Substitutions in a nanobody designed against a YafQ family toxin

A proline near the start of the target's chain sits at the heart of this site, surrounded by aromatic side chains from the binder. The target is a bacterial YafQ family addiction module toxin, and the binder is a 123-residue nanobody.

Target sequence: MLKPVNTKQFEKDFKLSVKRGKNTSKLKRVIVMLVNEEVLAPRYNDHKLSGIFKLRRECHIEPDWLLIYKIEEEVIIFERTGSHSDLFK

Starting nanobody: DVQLVESGGGLVQPGGSLRLSCAASGFTKQIPGMGWFRQAPGKEREFIGAIFGVITLSFYAISEKGRFTISRDNSKNTLYLQMNSLRPEDTAVYYCAKPSVNKNGPKDSYDYWGQGTLVTVSS

Predicted starting complex, target first:
């Protein structure tokens, strides 16, 4: 099991998702799977990122609801969540 | 200055219960995440579990399944560890800890630690 950490920006992103009425249970399930080091099903499209998110991974809670995270040793860091336009613009 | 102070340790009989507290001070805002660790004599420090940020989820090592409960009182900046059905192998110094977060993002470890509180489970 990884040790979970989040960034201040992730907290802001999460609050925005709640305000927009997103189903937080979907996000919570993915977080639990990642912390427990479970392999995500192919529909989550889990993959590495480049550019400003170098060394991070992305997965899709929904087609346009992303979770950006980083694993360093035994720690998992949740950095961003939201739509493509919110995170990449 | 950030400080974490554990309390509530002591001597308890097997099968007993104990509630540990971790008071956090020196923060300007709510602490985003905190965890509990323990270290038995001659062993490496062991991760027990953590509360995860504004998302109130608790994560536990599977060996503690169902016996330990982590909770938080945001109004008091206090993290709790409720321990039930205690066993002699639960004897350890218990620490609370906070992840390191800086301008370049979070570091890959917990690096702010309390001094610990001793729990002794003995018949």
């Amino acid at each position: 099991m990884l040790k979970p950490v989040n960034t201040k920006q992730f907290e802001k992103d999460f609050k925005l998702s709640v305000k927009r009425g997103k189903n937080t249970s979907k996000l919570k399930r993915v977080i639990v799977m990642l912390v427990n080091e479970e392999v995500l099903a192919p529909r989550y499209n889990d993959h590495k990122l480049s550019g400003i998110f170098k060394l991070r991974r992305e997965c899709h809670i929904e087609p346009d609801w992303l979770l950006i995270y980083k694993i360093e040793e035994e720690v998992i860091i949740f950095e961003r969540t939201g739509s493509h336009s919110d995170l990449f613009k | 200055d950030v400080q974490l102070v554990e309390s509530g340790g002591g001597l308890v009989q097997p099968g007993g219960s104990l509630r540990l507290s971790c008071a956090a001070s020196g923060f300007t805002k709510q602490i985003p995440g905190m965890g509990w660790f323990r270290q038995a004599p001659g062993k490496e420090r062991e991760f027990i579990g953590a509360i995860f940020g504004v998302i109130t989820l608790s994560f536990y090592a599977i060996s503690e399944k169902g016996r330990f409960t982590i909770s938080r009182d945001n109004s008091k900046n206090t993290l709790y560890l409720q321990m039930n059905s205690l066993r002699p192998e639960d004897t350890a110094v218990y620490y609370c800890a906070k992840p390191s977060v800086n301008k370049n993002g979070p570091k890959d470890s917990y690096d702010y630690w309390g001094q610990g509180t001793l729990v002794t489970v003995s018949s």

Every structure and verdict on binding here is computed, and none has been checked by experiment. Numbering runs sequentially along each chain and follows no antibody scheme. Each trial modifies the reference, meaning the best design so far.

Trial 1. Does F52W+D108L leave the predicted affinity intact? Result: No, it drops. Phe52 in CDR2 rests against target Pro4, Val5, Asn6, Phe10, Ile31 and Phe78, while Asp108 in CDR3 has no steady partner. The variant cannot be placed with confidence. Tryptophan may crowd this largely hydrophobic patch, but either substitution could be responsible.

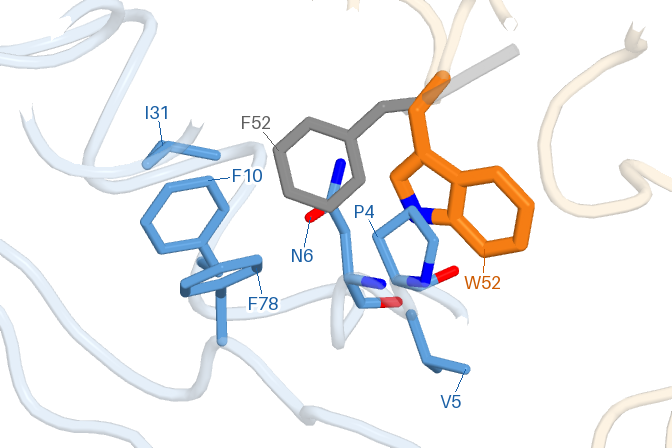
F52W among target Pro4, Phe10, Ile31 and Phe78, with the old side chain gray, the new one orange and the target's residues blue. The close-ups each come from a single predicted structure, whose polar contacts are dashed; the discussion ignores those that don't recur across predictions.

Trial 2. Would you expect Y110R to bind less or more avidly than the reference? Result: Far less avidly, by prediction. Tyr110 in CDR3 hydrogen-bonds to the backbone of target Pro4 and lies against Val5. With arginine, no reliable binding mode emerges. A flexible, charged chain probably cannot replace a ring that packs while holding its hydroxyl in position.

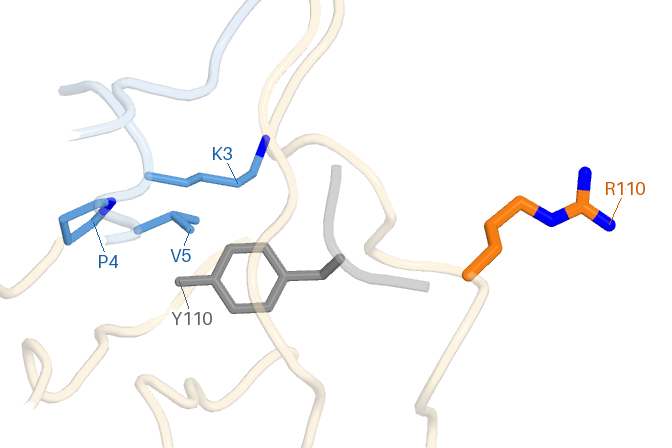
Y110R, laid onto the earlier pose, beside target Lys3, Pro4 and Val5.

Trial 3. Will P32H let the binder engage the target more strongly in the model? Result: No, less strongly. Pro32 in CDR1 only grazes target Asn6 and Glu11, yet histidine leaves the complex uncertain. The proline may matter chiefly by restraining the loop.

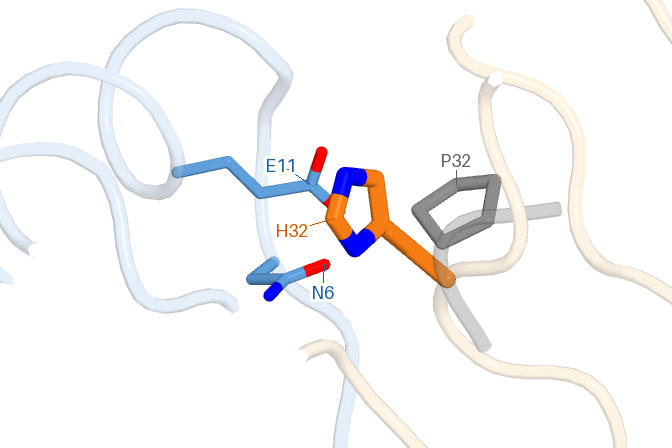
P32H, laid onto the earlier pose, near target Asn6 and Glu11.

Trial 4. Does V54N help or hurt predicted binding? Result: It hurts badly. Val54 in CDR2 leans on Glu11 and Phe14 of a target helix, whereas the asparagine variant finds no convincing fit. A polar amide is plausibly a poor cover for the phenylalanine ring.

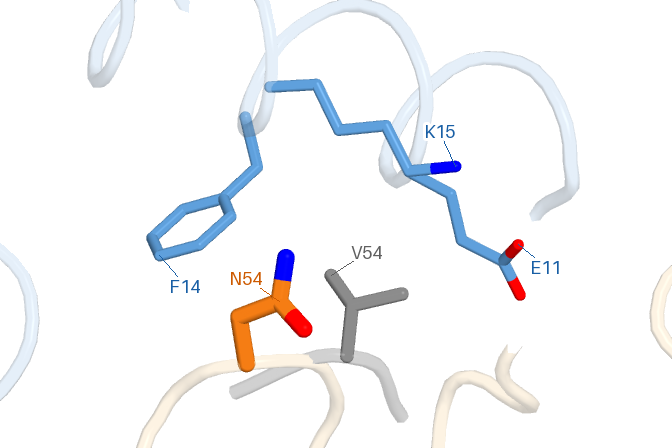
V54N beside target Glu11, Phe14 and Lys15.

Trial 5. Is P99I a predicted improvement over the reference? Result: No, it is a step backward. Pro99 in CDR3 touches target Val5, and with isoleucine the binder's position becomes doubtful. Both residues are nonpolar, which suggests that proline's compact shape or backbone restraint is what counts.

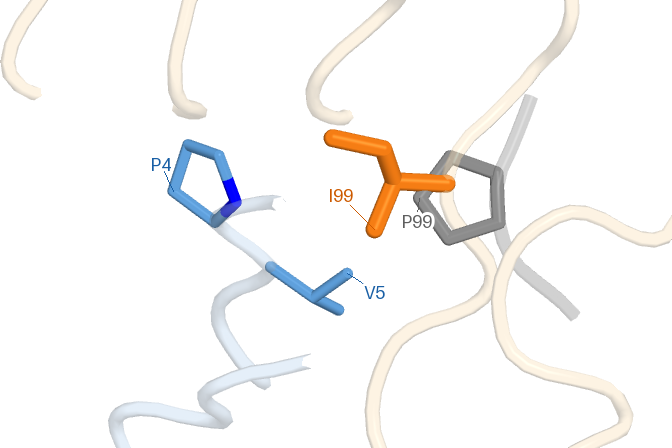
P99I, laid onto the earlier pose, next to target Pro4 and Val5.

Trial 6. Is it fair to say that Y110D outperforms the reference in computed binding? Result: No, it underperforms by a wide margin. Aspartate yields no dependable pose. It has no ring to lay on target Val5 and no hydroxyl to donate a hydrogen bond to the Pro4 backbone. Since both charges fare badly here, losing tyrosine is the likely cause.

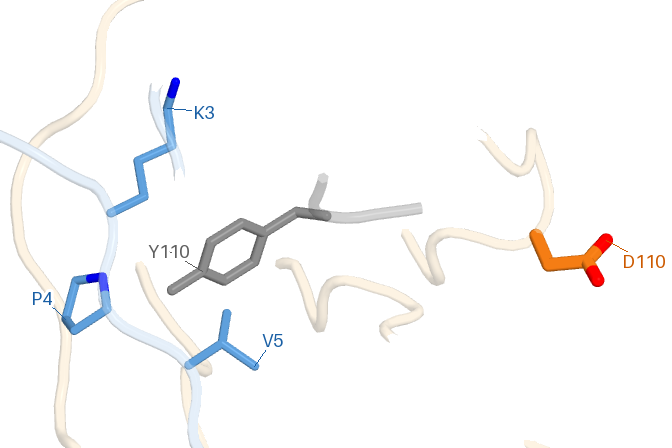
Y110D, laid onto the earlier pose, beside target Lys3, Pro4 and Val5.

Trial 7. Does G33T+V54P leave the predicted affinity intact? Result: No, it actually increases. Gly33 in CDR1 has no steady contact, but Thr33 hydrogen-bonds to target Asn6. In CDR2, Pro54 keeps valine's contact with target Phe14 and trades Glu11 for Asn6 and Phe10. Elsewhere, binder Ile55 reaches target Leu27 and binder Val101 reaches Thr7, while binder Phe52 leaves Val5. A small polar partner for the asparagine and a nonpolar ring against the phenylalanines both make chemical sense, though their shares cannot be separated. Both substitutions enter the reference.

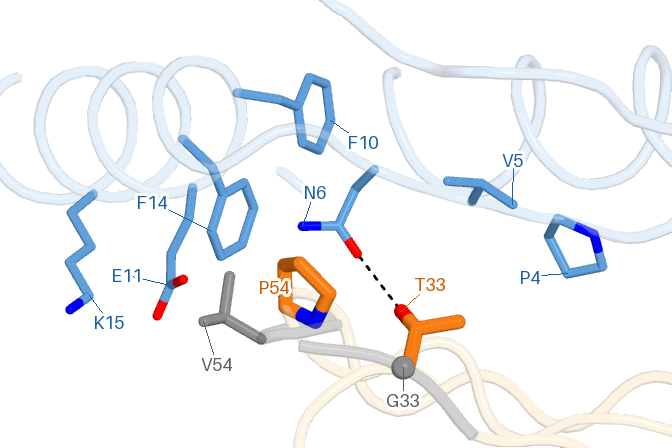
G33T+V54P with target Asn6, Phe10, Glu11 and Phe14.

Trial 8. Would you expect S109P to bind less or more avidly than the reference? Result: About equally avidly, by prediction. Ser109 in CDR3 brushes target Val5 and Val75, and proline settles against both. The closer packing brings no clear benefit, so serine stays.

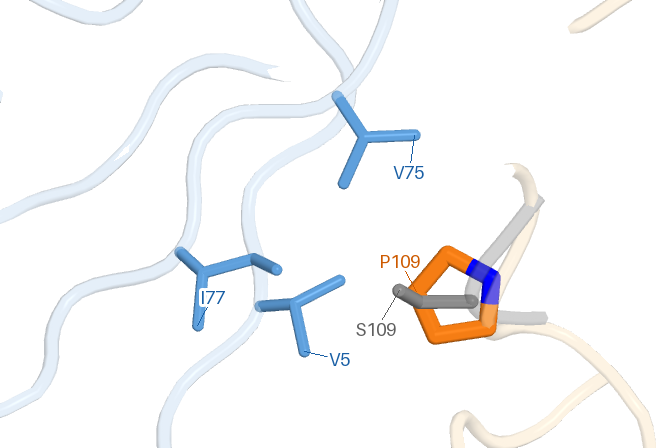
S109P near target Val5, Val75 and Ile77.

Trial 9. Will F52T let the binder engage the target more strongly in the model? Result: No, far less strongly. Binder Phe52 spans target Pro4, Asn6, Phe10, Ile31 and Phe78, and the threonine variant has no trustworthy placement. Threonine is probably too short and polar to cover that surface.

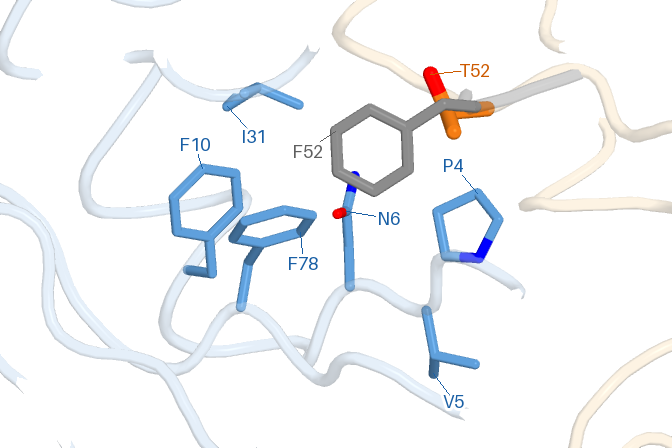
F52T among target Pro4, Phe10, Ile31 and Phe78.

Trial 10. Does T33L help or hurt predicted binding? Result: It hurts greatly. Leucine lacks the hydroxyl that binder Thr33 can offer target Asn6, and the complex is no longer well defined. The missing hydrogen bond and the extra bulk may both contribute.

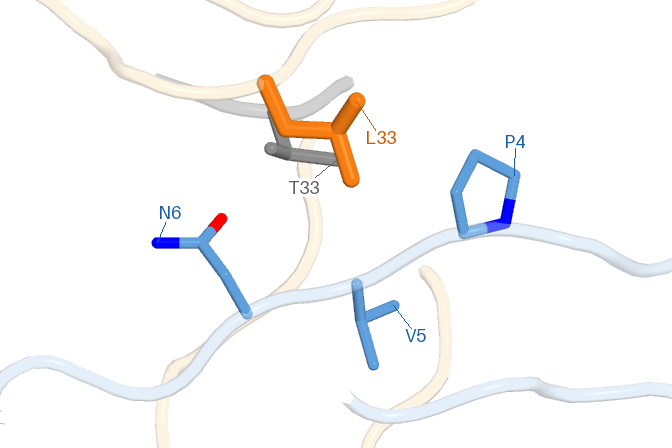
T33L beside target Pro4, Val5 and Asn6.

Trial 11. Is T33I+P54R a predicted improvement over the reference? Result: No, it is a step backward. Binder Ile33 lies against target Pro4 and Val5 but gives up the hydrogen bond to Asn6. Binder Arg54 touches target Lys15 in place of Asn6, Phe10 and Phe14. The binder's Ile55 gains a backbone hydrogen bond to target Lys28 but loses Leu27, and its Phe52 and Val101 part from target Asn6 and Thr7, respectively. Withdrawal from the asparagine and the aromatic patch may explain the decline, but neither substitution is isolated.

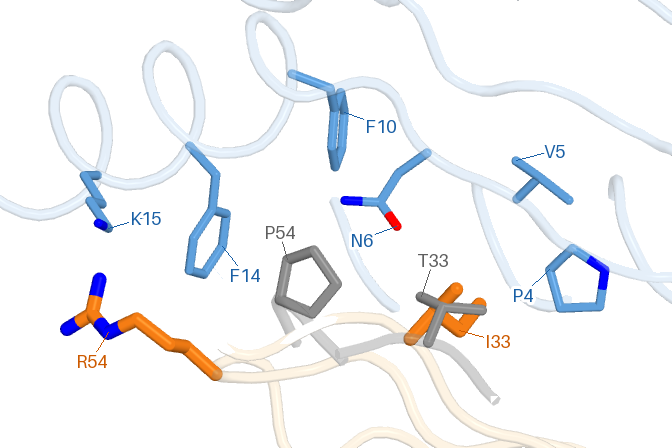
T33I+P54R with target Pro4, Asn6, Phe14 and Lys15.

Trial 12. Is it fair to say that F52W alone outperforms the reference in computed binding? Result: No, it underperforms severely. Phenylalanine's fit among target Pro4, Phe10, Ile31 and Phe78 gives way to an uncertain pose. With both a larger and a smaller residue disfavored, this spot appears selective for size and shape.

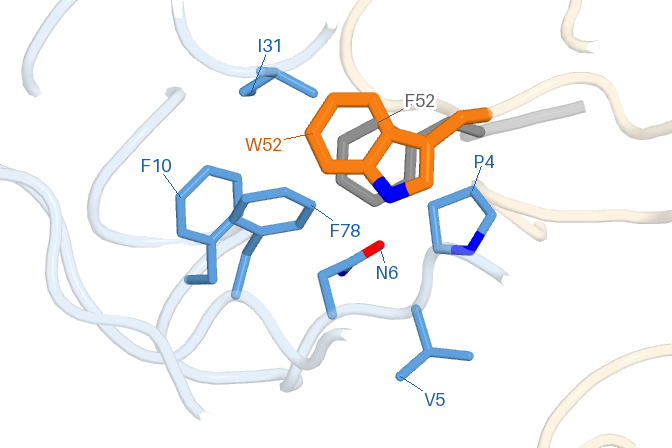
F52W among target Pro4, Asn6, Phe10, Ile31 and Phe78.

Trial 13. Does G53Y leave the predicted affinity intact? Result: No, it rises. Gly53 in CDR2 has no steady partner, whereas Tyr53 hydrogen-bonds through its own backbone to target Asn6. Binder Pro32 now meets that asparagine, and binder Thr33 adds a bond to its backbone and contact with target Val5. In exchange, binder Phe47 loses target Met1, and binder Phe52 loses Phe10 and Ile31. Replacing a flexible glycine may settle the loops around the asparagine. G53Y joins the reference.

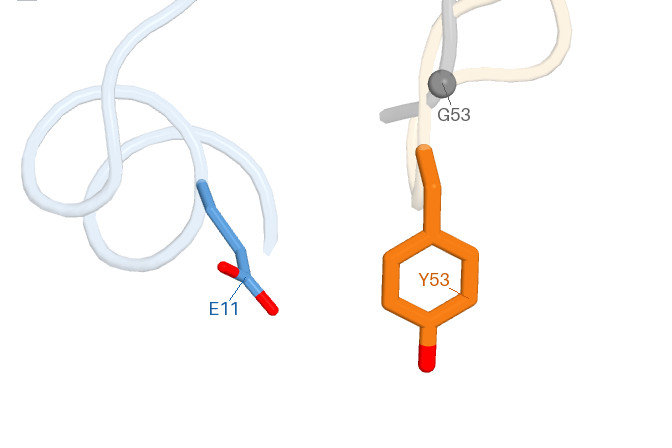
G53Y beside target Glu11.

Trial 14. Would you expect P106G to bind less or more avidly than the reference? Result: More avidly, by prediction. Neither residue at this CDR3 position steadily touches the target, so direct contacts do not explain the gain. Glycine might let the loop relax into a more suitable shape. P106G is carried forward.

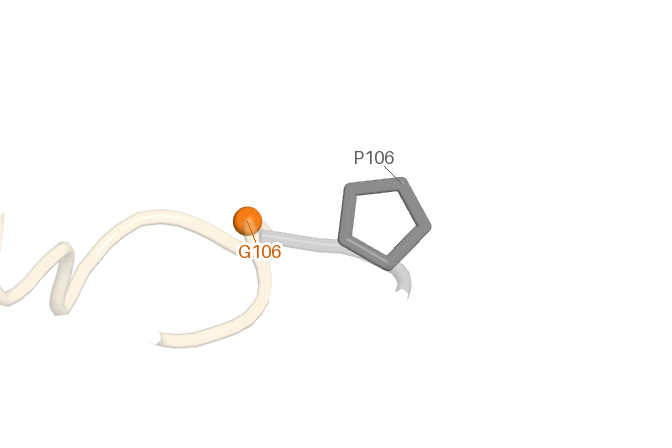
P106G, with the old binder laid onto the new pose and no target residue near enough to draw.

Trial 15. Will S100D+S109P let the binder engage the target more strongly in the model? Result: No, far less strongly. CDR3 position 100 has no steady contact before or after. Binder Pro109 presses on target Val5 and Val75, where serine only skims Val75. The binder gains further packing on target Val32 and Val5, but its Pro32 loses Asn6, Thr7 and Lys8. Because S109P is neutral in trial 8, suspicion falls on the aspartate, although the reference has since changed.

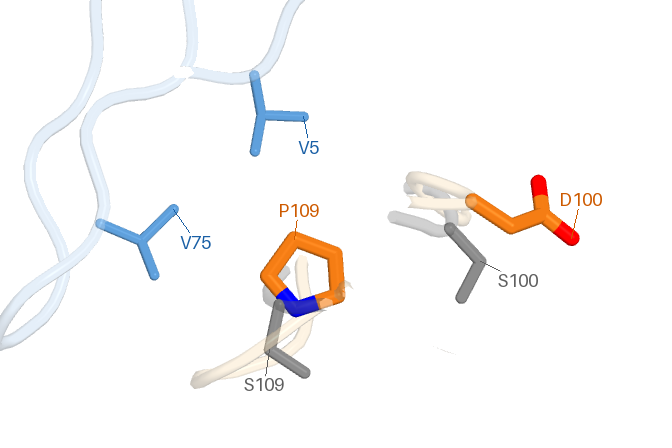
S100D+S109P with target Val5 and Val75.

Trial 16. Does L57F help or hurt predicted binding? Result: It hurts sharply. Either side chain at this CDR2 position contacts target Lys28 and Ile31, so the visible losses lie elsewhere. Binder Thr56 loses its hydrogen bond to target Lys28, binder Ile55 leaves Leu27, and binder Pro32 leaves Thr7. The larger ring may nudge the loop away from the target's helix.

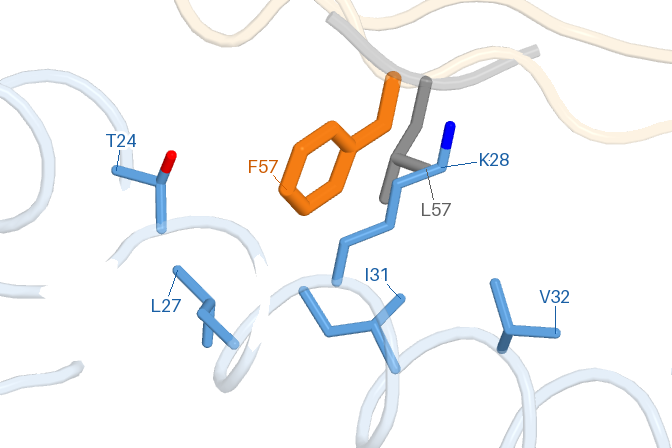
L57F beside target Leu27, Lys28, Ile31 and Val32.

Trial 17. Is T33H a predicted improvement over the reference? Result: No, it is a long step backward. Binder Thr33 now touches target Val5 and hydrogen-bonds to both the side chain and backbone of Asn6. Histidine can form hydrogen bonds too, yet gives no credible pose. Polarity apparently has to come with threonine's short reach.

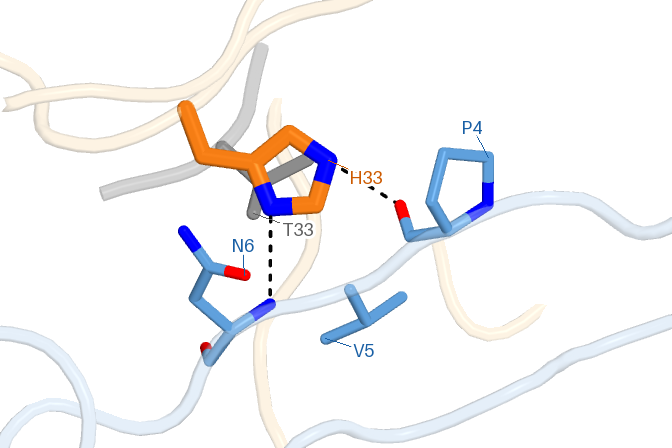
T33H beside target Pro4, Val5 and Asn6.

Trial 18. Is it fair to say that K103E outperforms the reference in computed binding? Result: No, it falls far short. Neither lysine nor glutamate at this CDR3 position holds a steady contact. Binder Phe52 regains target Phe10 and Ile31, and binder Phe59 reaches Met1, but binder Pro32 loses Asn6, Thr7 and Lys8. The charge reversal may shift the loops, though the contacts do not show how.

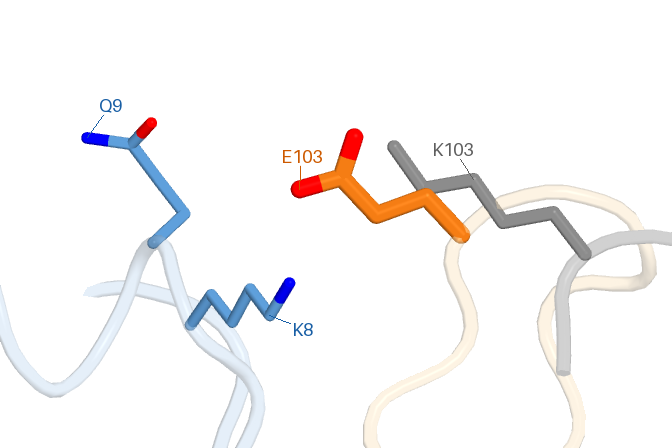
K103E, with the old binder laid onto the new pose, near target Lys8 and Gln9.

Trial 19. Does P99I, made on the current reference, leave the predicted affinity intact? Result: No, it drops steeply. Isoleucine keeps proline's contact with target Val5, but binder Pro32 again separates from target Asn6, Thr7 and Lys8. Together with trial 5, this suggests that the binder's Pro99 helps position the surrounding loops.

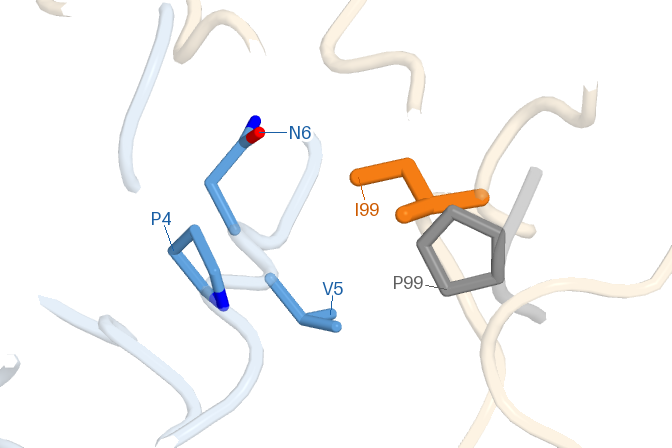
P99I next to target Pro4, Val5 and Asn6.

The best design overall is the one from trial 14, carrying G33T+G53Y+V54P+P106G. It is predicted to bind far better than the starting nanobody, with moderate confidence in the modelled interface.

Final nanobody: DVQLVESGGGLVQPGGSLRLSCAASGFTKQIPTMGWFRQAPGKEREFIGAIFYPITLSFYAISEKGRFTISRDNSKNTLYLQMNSLRPEDTAVYYCAKPSVNKNGGKDSYDYWGQGTLVTVSS

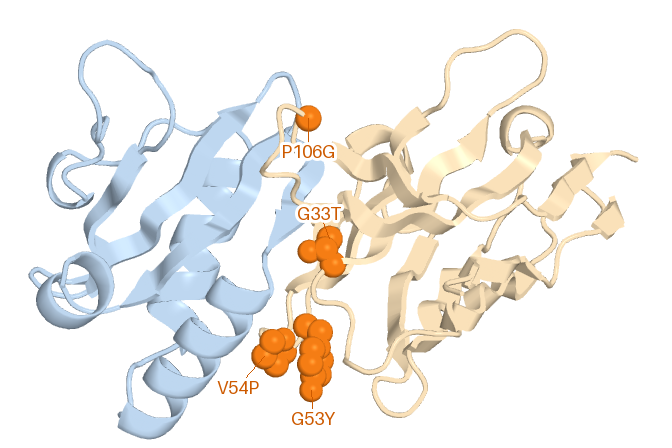
The whole final complex, with the target pale blue, the binder pale orange and the side chains that differ from the start as orange spheres.

So what does this target want from a binder? The predictions favor a close fit along its stretch from Lys3 to Lys8. Target Asn6 takes hydrogen bonds from the binder's small, polar Thr33 and from the backbone of Tyr53, with binder Pro32 alongside. Around target Pro4 and Val5, the favored binder residues are phenylalanine at 52, proline at 99 and tyrosine at 110.

Against the target's helices, the predictions favor modestly sized nonpolar side chains, as in binder Pro54, Ile55 and Leu57, with Thr56 bonding to target Lys28. Binder Phe37, Phe47 and Phe59 add packing, and binder Asp108 forms a salt bridge with target Lys70 despite nearby Glu72 and Glu79, though none of these four is tested alone. Away from the contact surface, glycine is preferred to proline at binder position 106.

In the binder, the predictions argue against resizing Phe52, enlarging Thr33 or Leu57, putting asparagine at 54 or a charge at 110, and reversing the charge of Lys103. They also warn against judging by added packing, since new hydrophobic contacts repeatedly accompany a worse result when the binder's Pro32 pulls away from the target.